Interviewer: A cysteine lies in a strand at this site on a bacterial CheW-like domain-containing protein, in company with nonpolar side chains and several arginines.

The target sequence is: MPRAVICLHGGNRYAIPLSAVRRVTEMSYVSRVPRAPPSLLGIMNTQGRVACLVDLGPLVGLKARPARPEGKVVMLQRARGEVGIYVSEVAGIADLPAEARDLPERQGAAHAQVDSAEGPVKLIDPEQLQRAIDNLVEA

The starting minibinder, 64 residues long, is: MTKGEELHNKMLALIALLYSELPLDEQVEIFRRAARKNGIPEVEAYVAAFRKTLDEIRKGRRNR

The predicted pose of the binder on its target:
């Protein structure tokens, strides 16, 4: 039974599988990268390391928006490097049903949805998410 | 923006994405090699600036 971190962003609910999440943390100062892709908000410190801060929005078909200090950062599990996903809010951790419906139109890394008491929750494919992130800096 | 400044920005993201766990000196060496490979003039000036930027981020935001 998959567990996931439930995030609020752009008026939608997203589920990132817990197995893909290293930790949830607060925003810190973000050093902007001029002319970076819209999803790359910048570089931040996390526990003494540099990390990419990436807006979930463009990775799921939404427009990029300026990060707010009230937002949260979902640090991803990675073999190397540090990447955090900026979201407006983290609602908590939930068990997701195994059965999901494919989205009628693909929305980047969001590939399916399930119903919940709080409304539809769009499921993030962690492999798609990580691949989209890796492509931000490929030469 | 100069070619060196573009590389600085790209490499900062690359270091965070792939090499954040390495010691500062090794992160800087990755940048130096990239700068030489890309024909950046005044490599050591760019290396010094890149090291300073990385060091400041690794220590956390400063209020001045």
């Amino acid at each position: 039974m998959p567990r996931a971190v439930i995030c609020l962003h752009g008026g939608n609910r997203y589920a990132i599988p817990l197995s893909a999440v290293r930790r949830v943390t607060e925003m810190s100062y973000v050093s902007r990268v001029p002319r970076a892709p819209p999803s790359l908000l910048g570089i931040m410190n996390t526990q003494g390391r540099v990390a990419c801060l990436v807006d979930l929005g463009p990775l799921v078909g939404l427009k990029a928006r300026p990060a707010r200090p009230e937002g949260k950062v979902v640090m991803l599990q990675r073999a190397r490097g540090e990447v955090g996903i900026y979201v407006s809010e983290v609602a908590g951790i939930a068990d997701l049903p195994a059965e999901a419906r494919d989205l009628p139109e693909r929305q980047g890394a969001a590939h399916a949805q399930v119903d919940s008491a709080e409304g539809p929750v769009k499921l993030i494919d962690p492999e798609q998410l990580q691949r989209a992130i890796d492509n931000l800096v490929e030469a | 923006m100069t070619k060196g400044e573009e590389l600085h920005n790209k490499m900062l993201a690359l270091i965070a994405l792939l090499y954040s766990e390495l010691p500062l000196d090794e992160q800087v060496e990755i940048f130096r090699r990239a700068a030489r490979k890309n024909g950046i003039p005044e490599v050591e000036a760019y290396v010094a600036a890149f090291r300073k930027t990385l060091d400041e981020i690794r220590k956390g935001r400063r209020n001045r």

How do the two meet?

Designer: Every structure and every effect on binding here is computed, not measured. The binder's first helix lies against target Val33, Cys52 and Val137, the loop after it meets target Arg80 to Glu82, and its third helix touches target Ile43 and Val50. This design is our first reference, and any variant that improves on the reference replaces it.

Interviewer: The first change is Leu18 to Tyr, in the first helix, where the leucine rests against target Arg80. What happens?

Designer: The modelled interface improves greatly, and Tyr18 enters the reference. The tyrosine leaves Arg80 to lie against target Asp134 and Glu138, with hydrogen bonds to them. Its longer reach and hydroxyl probably suit these acidic groups, which leucine cannot bond with.

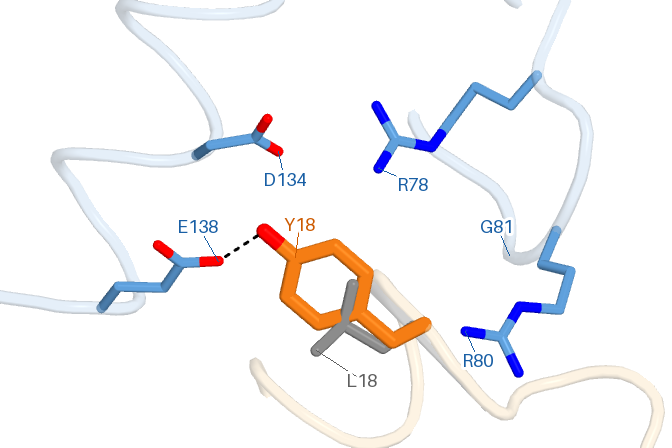
Leu18 to Tyr, with the old side chain gray, the new one orange, and target residues including Arg80, Asp134 and Glu138 blue. The close-ups each come from a single predicted structure, whose polar contacts are dashed; the text goes by what most predictions agree on, which may be fewer bonds.

Interviewer: Binder Ser20, in the following loop, touches target Val50 and hydrogen-bonds to the Glu82 backbone. What about Ser20 to His?

Designer: That is predicted to be strongly deleterious. The binder can no longer be placed reliably, perhaps because a ring is too large to sit so near the target's backbone.

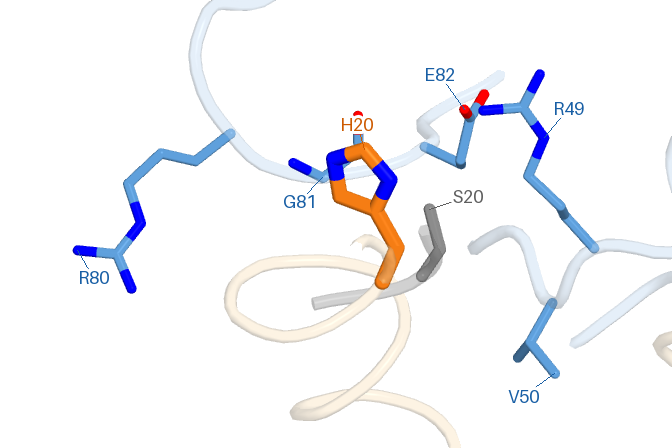
Ser20 to His, beside target Val50, Gly81 and Glu82.

Interviewer: And Gly60 to Ser, in the binder's tail, where the glycine only grazes target Asn45?

Designer: The prediction is neutral, so the reference stands. Serine grazes Asn45 too, and binder Arg62 loses its contact with target Tyr29 at no evident cost.

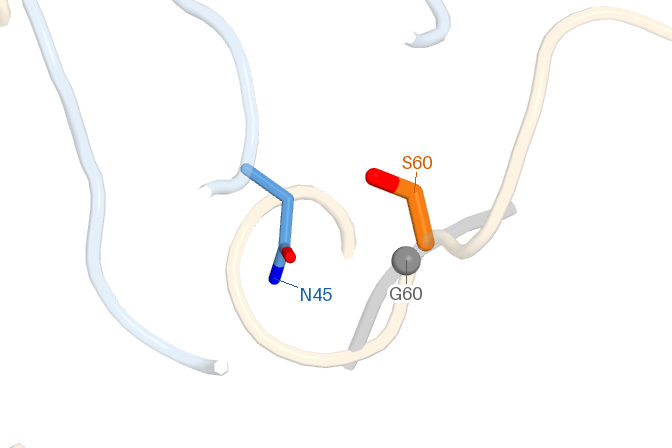
Gly60 to Ser, near target Asn45.

Interviewer: The next round combines Lys10 to Leu, Leu14 to Arg and Ser20 to His. In the first helix, Lys10 skims target Val137 to Ala139 and Leu14 leans on Val137, while Ser20 meets target Val50 and Glu82.

Designer: The modelled interface deteriorates sharply, leaving no dependable pose. His20 did that alone, so we learn little about the other two changes.

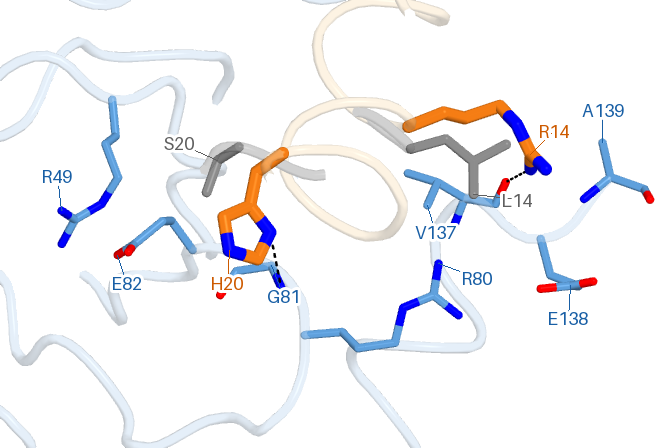
Ser20 to His and Leu14 to Arg, with target Gly81, Glu82 and Val137.

Interviewer: How does Ser20 to Asn fare, at that same spot against target Val50 and Glu82?

Designer: It is also predicted to be strongly deleterious, with the binder's position uncertain. Asparagine can form hydrogen bonds but is larger than serine, which suggests that space is the constraint.

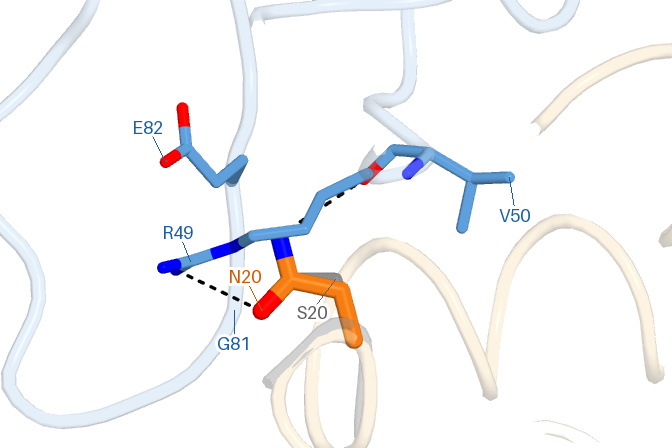
Ser20 to Asn, beside target Val50, Gly81 and Glu82.

Interviewer: In the third helix, binder Ile57 contacts target Ser31, Ile43 and Val50, and its backbone hydrogen-bonds to Asn45. What does Ile57 to Trp do?

Designer: The modelled interface deteriorates badly, and no clear arrangement emerges. Tryptophan is hydrophobic too, but its broad indole probably cannot fit where isoleucine does.

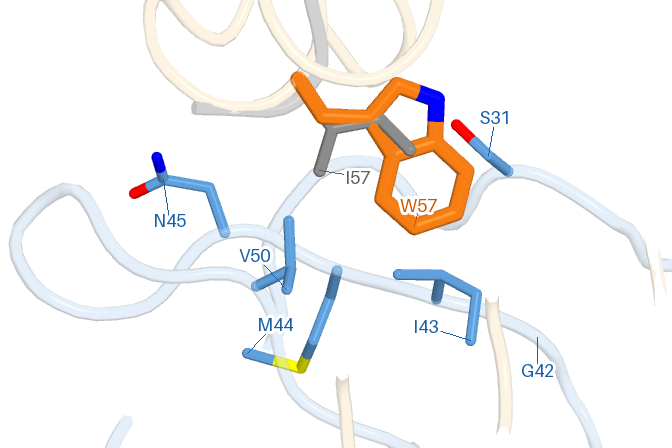
Ile57 to Trp, with the variant laid onto the earlier design's pose, among target Ser31, Ile43, Asn45 and Val50.

Interviewer: Its neighbour Arg58 also bonds to target Asn45 through the backbone. What follows from Arg58 to Leu?

Designer: This is predicted to be beneficial, and Leu58 is carried forward. The backbone bond stays, and leucine settles against target Arg49 and Val50, while binder Ser20 gains a hydrogen bond to the Val50 backbone. The likely gain is nonpolar packing, perhaps helped by removing a positive charge near Arg49.

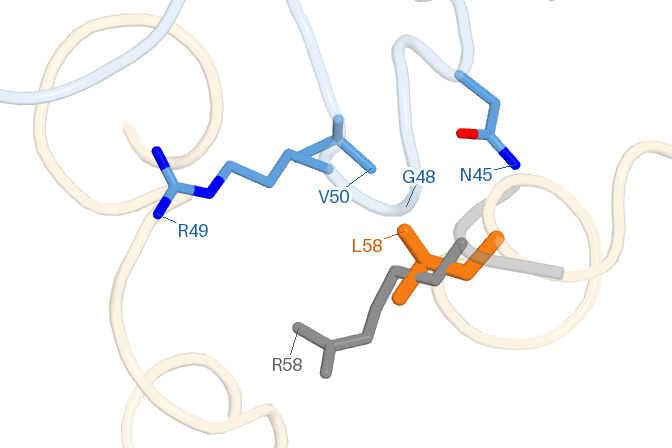
Arg58 to Leu, with target Asn45, Gly48, Arg49 and Val50.

Interviewer: Now take Lys10 to Gln, Ala13 to Ile and Leu17 to Glu, all in the first helix. Lys10 here bonds to the backbone of target Glu138 and Ala139, and Ala13 touches target Val137. Leu17 contacts target Arg78, Val83 and Val137, with a backbone bond to Arg78.

Designer: Together they are predicted to be neutral, and none is kept. Ile13 adds target Val33 and Leu40, but Gln10 loses the lysine's bonds. Glu17 makes a salt bridge with target Arg78, yet sits close to the like charge of Asp134. Elsewhere, binder Tyr18 stops packing against Asp134, and binder Ile57 trades its bond to target Asn45 for contact with Met44. Gains and losses may cancel.

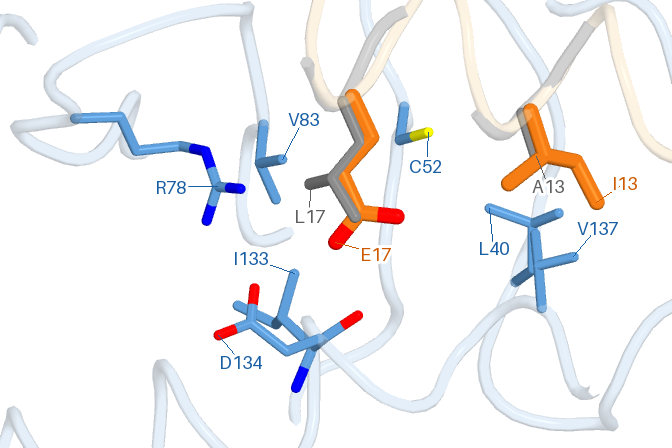
Leu17 to Glu and Ala13 to Ile, with target Leu40, Arg78, Asp134 and Val137.

Interviewer: What about Arg64 to Val, at the binder's end, where the arginine has no lasting target contact?

Designer: The modelled interface is about as good as before, and Arg64 stays. Valine finds no steady partner either, although binder Lys10 picks up packing against target Glu138.

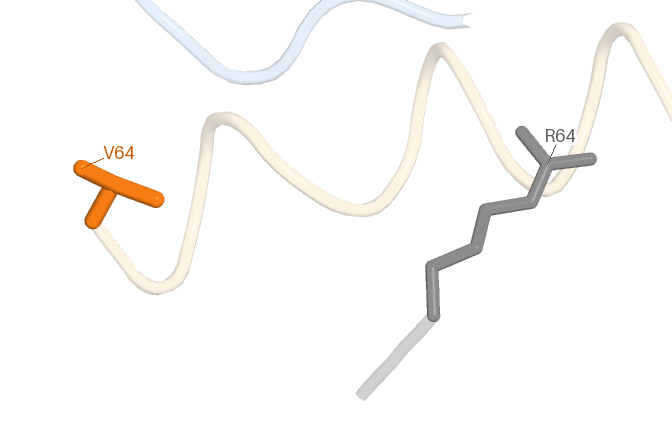
Arg64 to Val, with the old binder laid onto the new pose and no target residue close enough to draw.

Interviewer: Another round joins Ala13 to Ile, Leu14 to Ile and Lys59 to Ser. The first two old residues touch target Val137, and Lys59, in the third helix, brushes target Asn45.

Designer: The modelled interface improves, and all three enter the reference. Ile13 reaches target Leu40 as well as Val137, whereas Ile14 and Ser59 keep the old contacts. Binder Leu17 shifts its packing from target Arg78 to Cys52. Fuller nonpolar coverage by Ile13 is plausible, but no variant separates the three contributions.

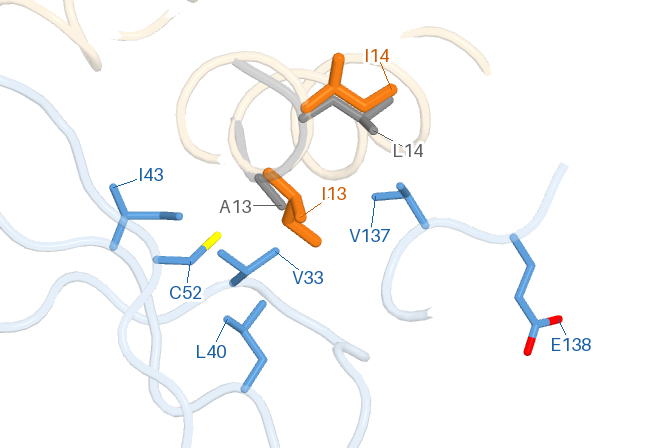
Ala13 to Ile and Leu14 to Ile, with target Leu40, Cys52 and Val137.

Interviewer: Next come Ile57 to Leu, Leu58 to Phe and Arg62 to Pro. On the target, Ile57 meets Ser31, Ile43, Asn45 and Val50, Leu58 covers Gly48 to Val50, and Arg62 reaches Tyr29 from the tail.

Designer: The set is predicted to be strongly deleterious. Both backbone bonds to target Asn45 survive, but Leu57 swaps packing against Ser31 and Asn45 for Tyr29 and Met44. Phe58 loses target Arg49, and Pro62 has no steady contact. This patch may be sensitive to shape, though the blame cannot be assigned to one change.

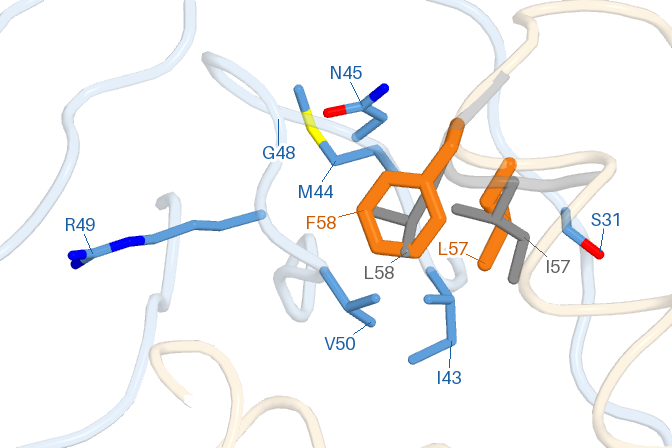
Ile57 to Leu and Leu58 to Phe, with target Ile43, Asn45, Arg49 and Val50.

Interviewer: Binder Glu21, in the loop, lies against target Arg80 and bonds to the Gly81 backbone. How does Glu21 to Asp compare?

Designer: It is predicted to be neutral and is not adopted. The shorter aspartate only skims target Arg49, Arg80 and Gly81, so the glutamate's contacts seem to contribute little.

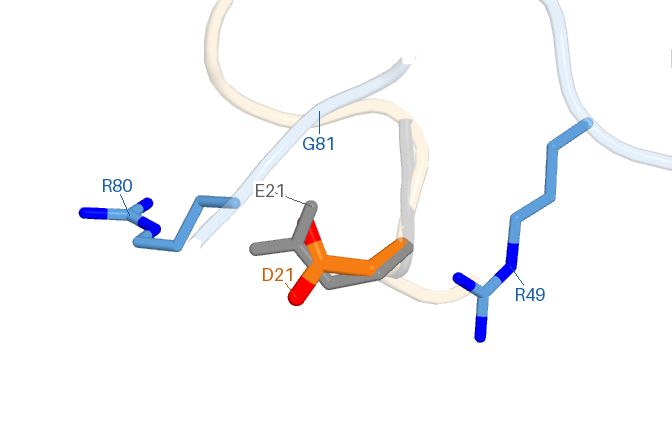
Glu21 to Asp, near target Arg49, Arg80 and Gly81.

Interviewer: And Leu17 to Val, where the leucine touches target Cys52 and its backbone bonds to Arg78?

Designer: The modelled interface holds level, so Leu17 remains. Valine keeps both interactions and adds target Val83 and Val137. Other contacts shift both ways, with binder Ile13 gaining target Val33 and binder Ile14 losing Val137. The site appears to adjust to a smaller nonpolar residue.

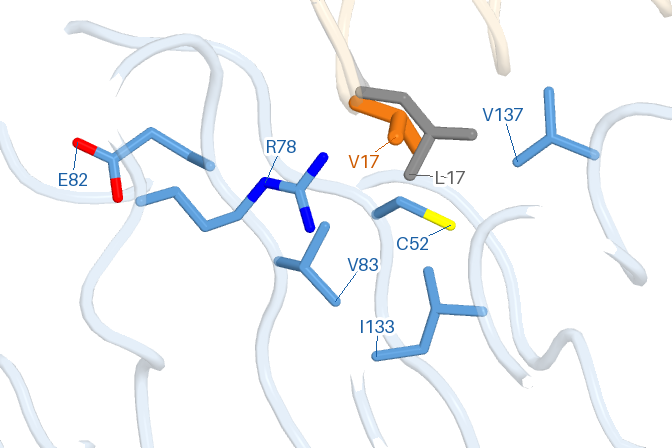
Leu17 to Val, with target Cys52, Arg78, Val83 and Val137.

Interviewer: Consider Leu12 to Met, Leu17 to Asp and Ser59 to Thr. Leu12, in the first helix, now just brushes target Ile43, Leu17 meets target Cys52 and Arg78, and Ser59 grazes target Asn45.

Designer: The modelled interface deteriorates severely, with no trustworthy placement. Asp17 is a suspect, since it would put a short, charged side chain by a nonpolar patch and target Asp134. However, glutamate was tolerated there in another combination, and the other two changes could contribute.

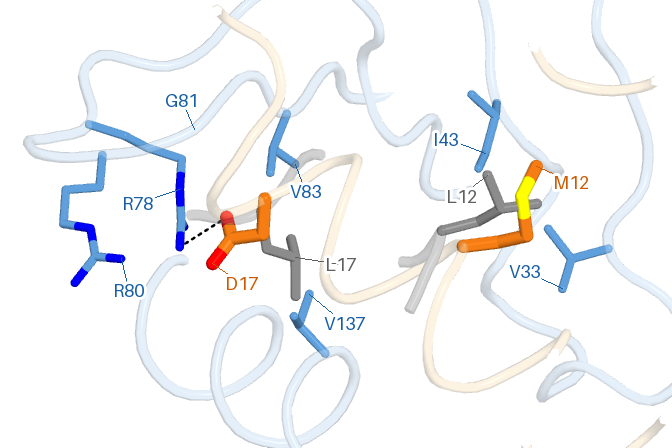
Leu17 to Asp and Leu12 to Met, with target Ile43, Arg78, Val83 and Val137.

Interviewer: Binder Ile14 rests on target Val137. What comes of Ile14 to Val?

Designer: A neutral prediction, leaving the reference as it is. Valine still reaches Val137, so the extra carbon seems dispensable.

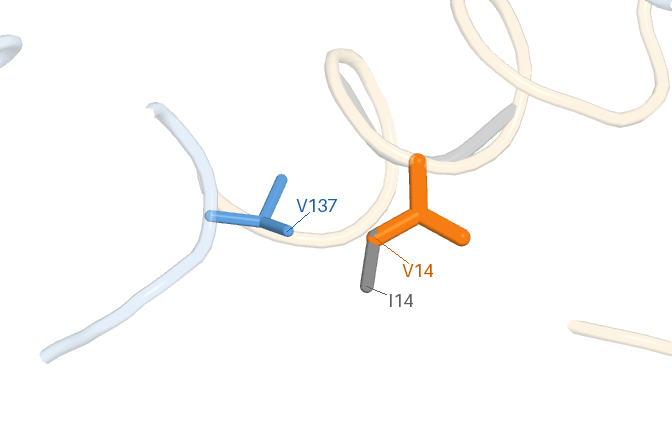
Ile14 to Val, beside target Val137.

Interviewer: Binder Ala16, in the first helix, sits against target Val50, Ala51 and Cys52 and shares a backbone hydrogen bond with Glu82. What about Ala16 to Phe?

Designer: That is predicted to be strongly deleterious. The binder shifts, and Phe16 lies against target Val33 and Ile43, losing the alanine's contacts. Binder Asn9 also moves from target Val33 and Pro34 to Arg35. The ring apparently has no room against the strand and displaces the helix.

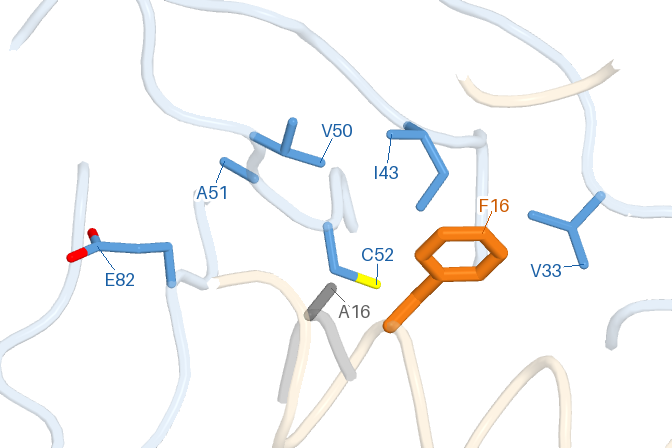
Ala16 to Phe, with target Val33, Ile43, Val50, Cys52 and Glu82.

Interviewer: And Ala16 to Lys, starting from that same seat on target Val50 to Cys52?

Designer: Again the modelled interface deteriorates greatly, this time without a convincing pose. Bulk would explain both substitutions, and burying lysine's charge may add to the cost.

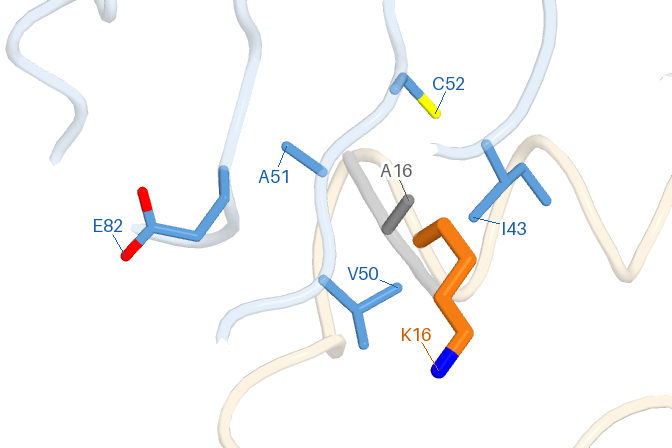
Ala16 to Lys, with target Val50, Ala51, Cys52 and Glu82.

Interviewer: Binder Ala49, in the third helix, makes no consistent target contact. What does Ala49 to Glu do?

Designer: It is predicted to be neutral and is not retained. Glutamate does not engage the target either, which probably explains the indifference.

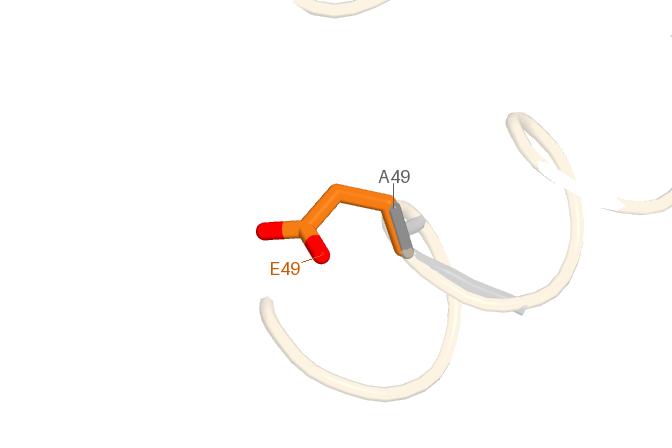
Ala49 to Glu, with no target residue close enough to draw.

Interviewer: Binder Ser20 now touches target Val50 and bonds to the backbones of Val50 and Glu82. What happens with Ser20 to Ala?

Designer: The modelled interface is about equally good, so Ser20 stays. Alanine gives up those bonds but nestles against target Val50, Gly81 and Glu82, while binder Leu58 loses target Gly48. Taken with histidine and asparagine, this suggests that smallness matters more than the hydroxyl.

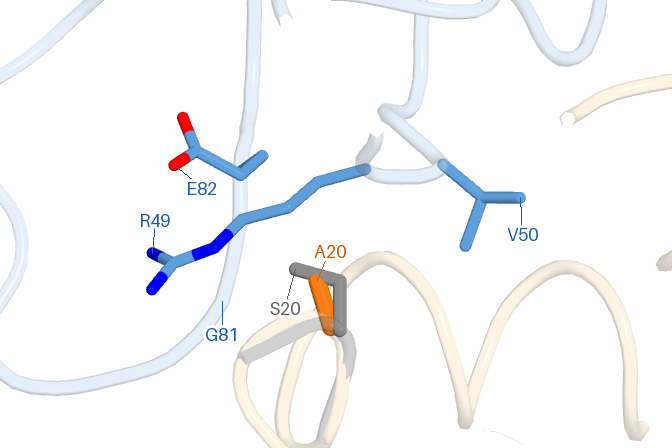
Ser20 to Ala, beside target Val50, Gly81 and Glu82.

Interviewer: Which design comes out best overall?

Designer: The one carrying Ala13 to Ile, Leu14 to Ile, Leu18 to Tyr, Arg58 to Leu and Lys59 to Ser. Its modelled interface improves greatly on the start and is predicted with confidence.

Its sequence is: MTKGEELHNKMLIIIALYYSELPLDEQVEIFRRAARKNGIPEVEAYVAAFRKTLDEILSGRRNR

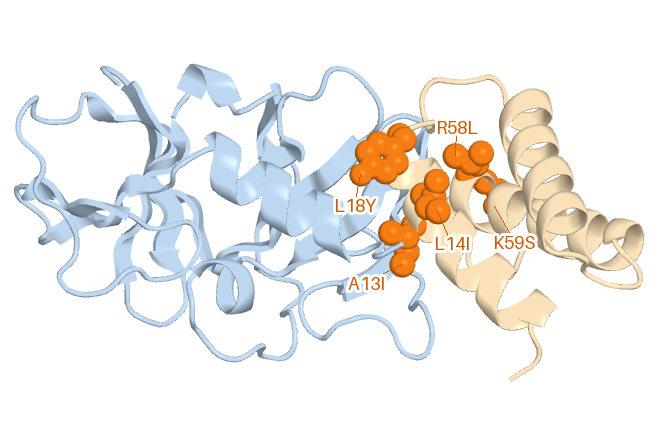
The whole final complex, with the target pale blue, the binder pale orange and side chains that differ from the start as orange spheres.

Interviewer: So what does this target want from a binder?

Designer: The predictions favor small residues where the binder comes against target Val50 and Glu82: alanine at binder position 16, and serine or alanine at 20. Around them, they favor aliphatic side chains at 13, 14 and 17, covering target Leu40, Cys52 and Val137, with valine acceptable at 14 or 17. Tyrosine at 18, reaching target Asp134, brings the largest predicted gain. On the third helix, isoleucine at 57 and leucine at 58 cover target Ile43, Arg49 and Val50 while their backbones bond to Asn45.

Binder positions 21, 49, 60 and 64 tolerate the changes tried. The predictions argue against larger side chains at 16 and 20 and tryptophan at 57. Less certainly, because they appear only in combinations, aspartate at 17, leucine at 57 and phenylalanine at 58 also look worth avoiding.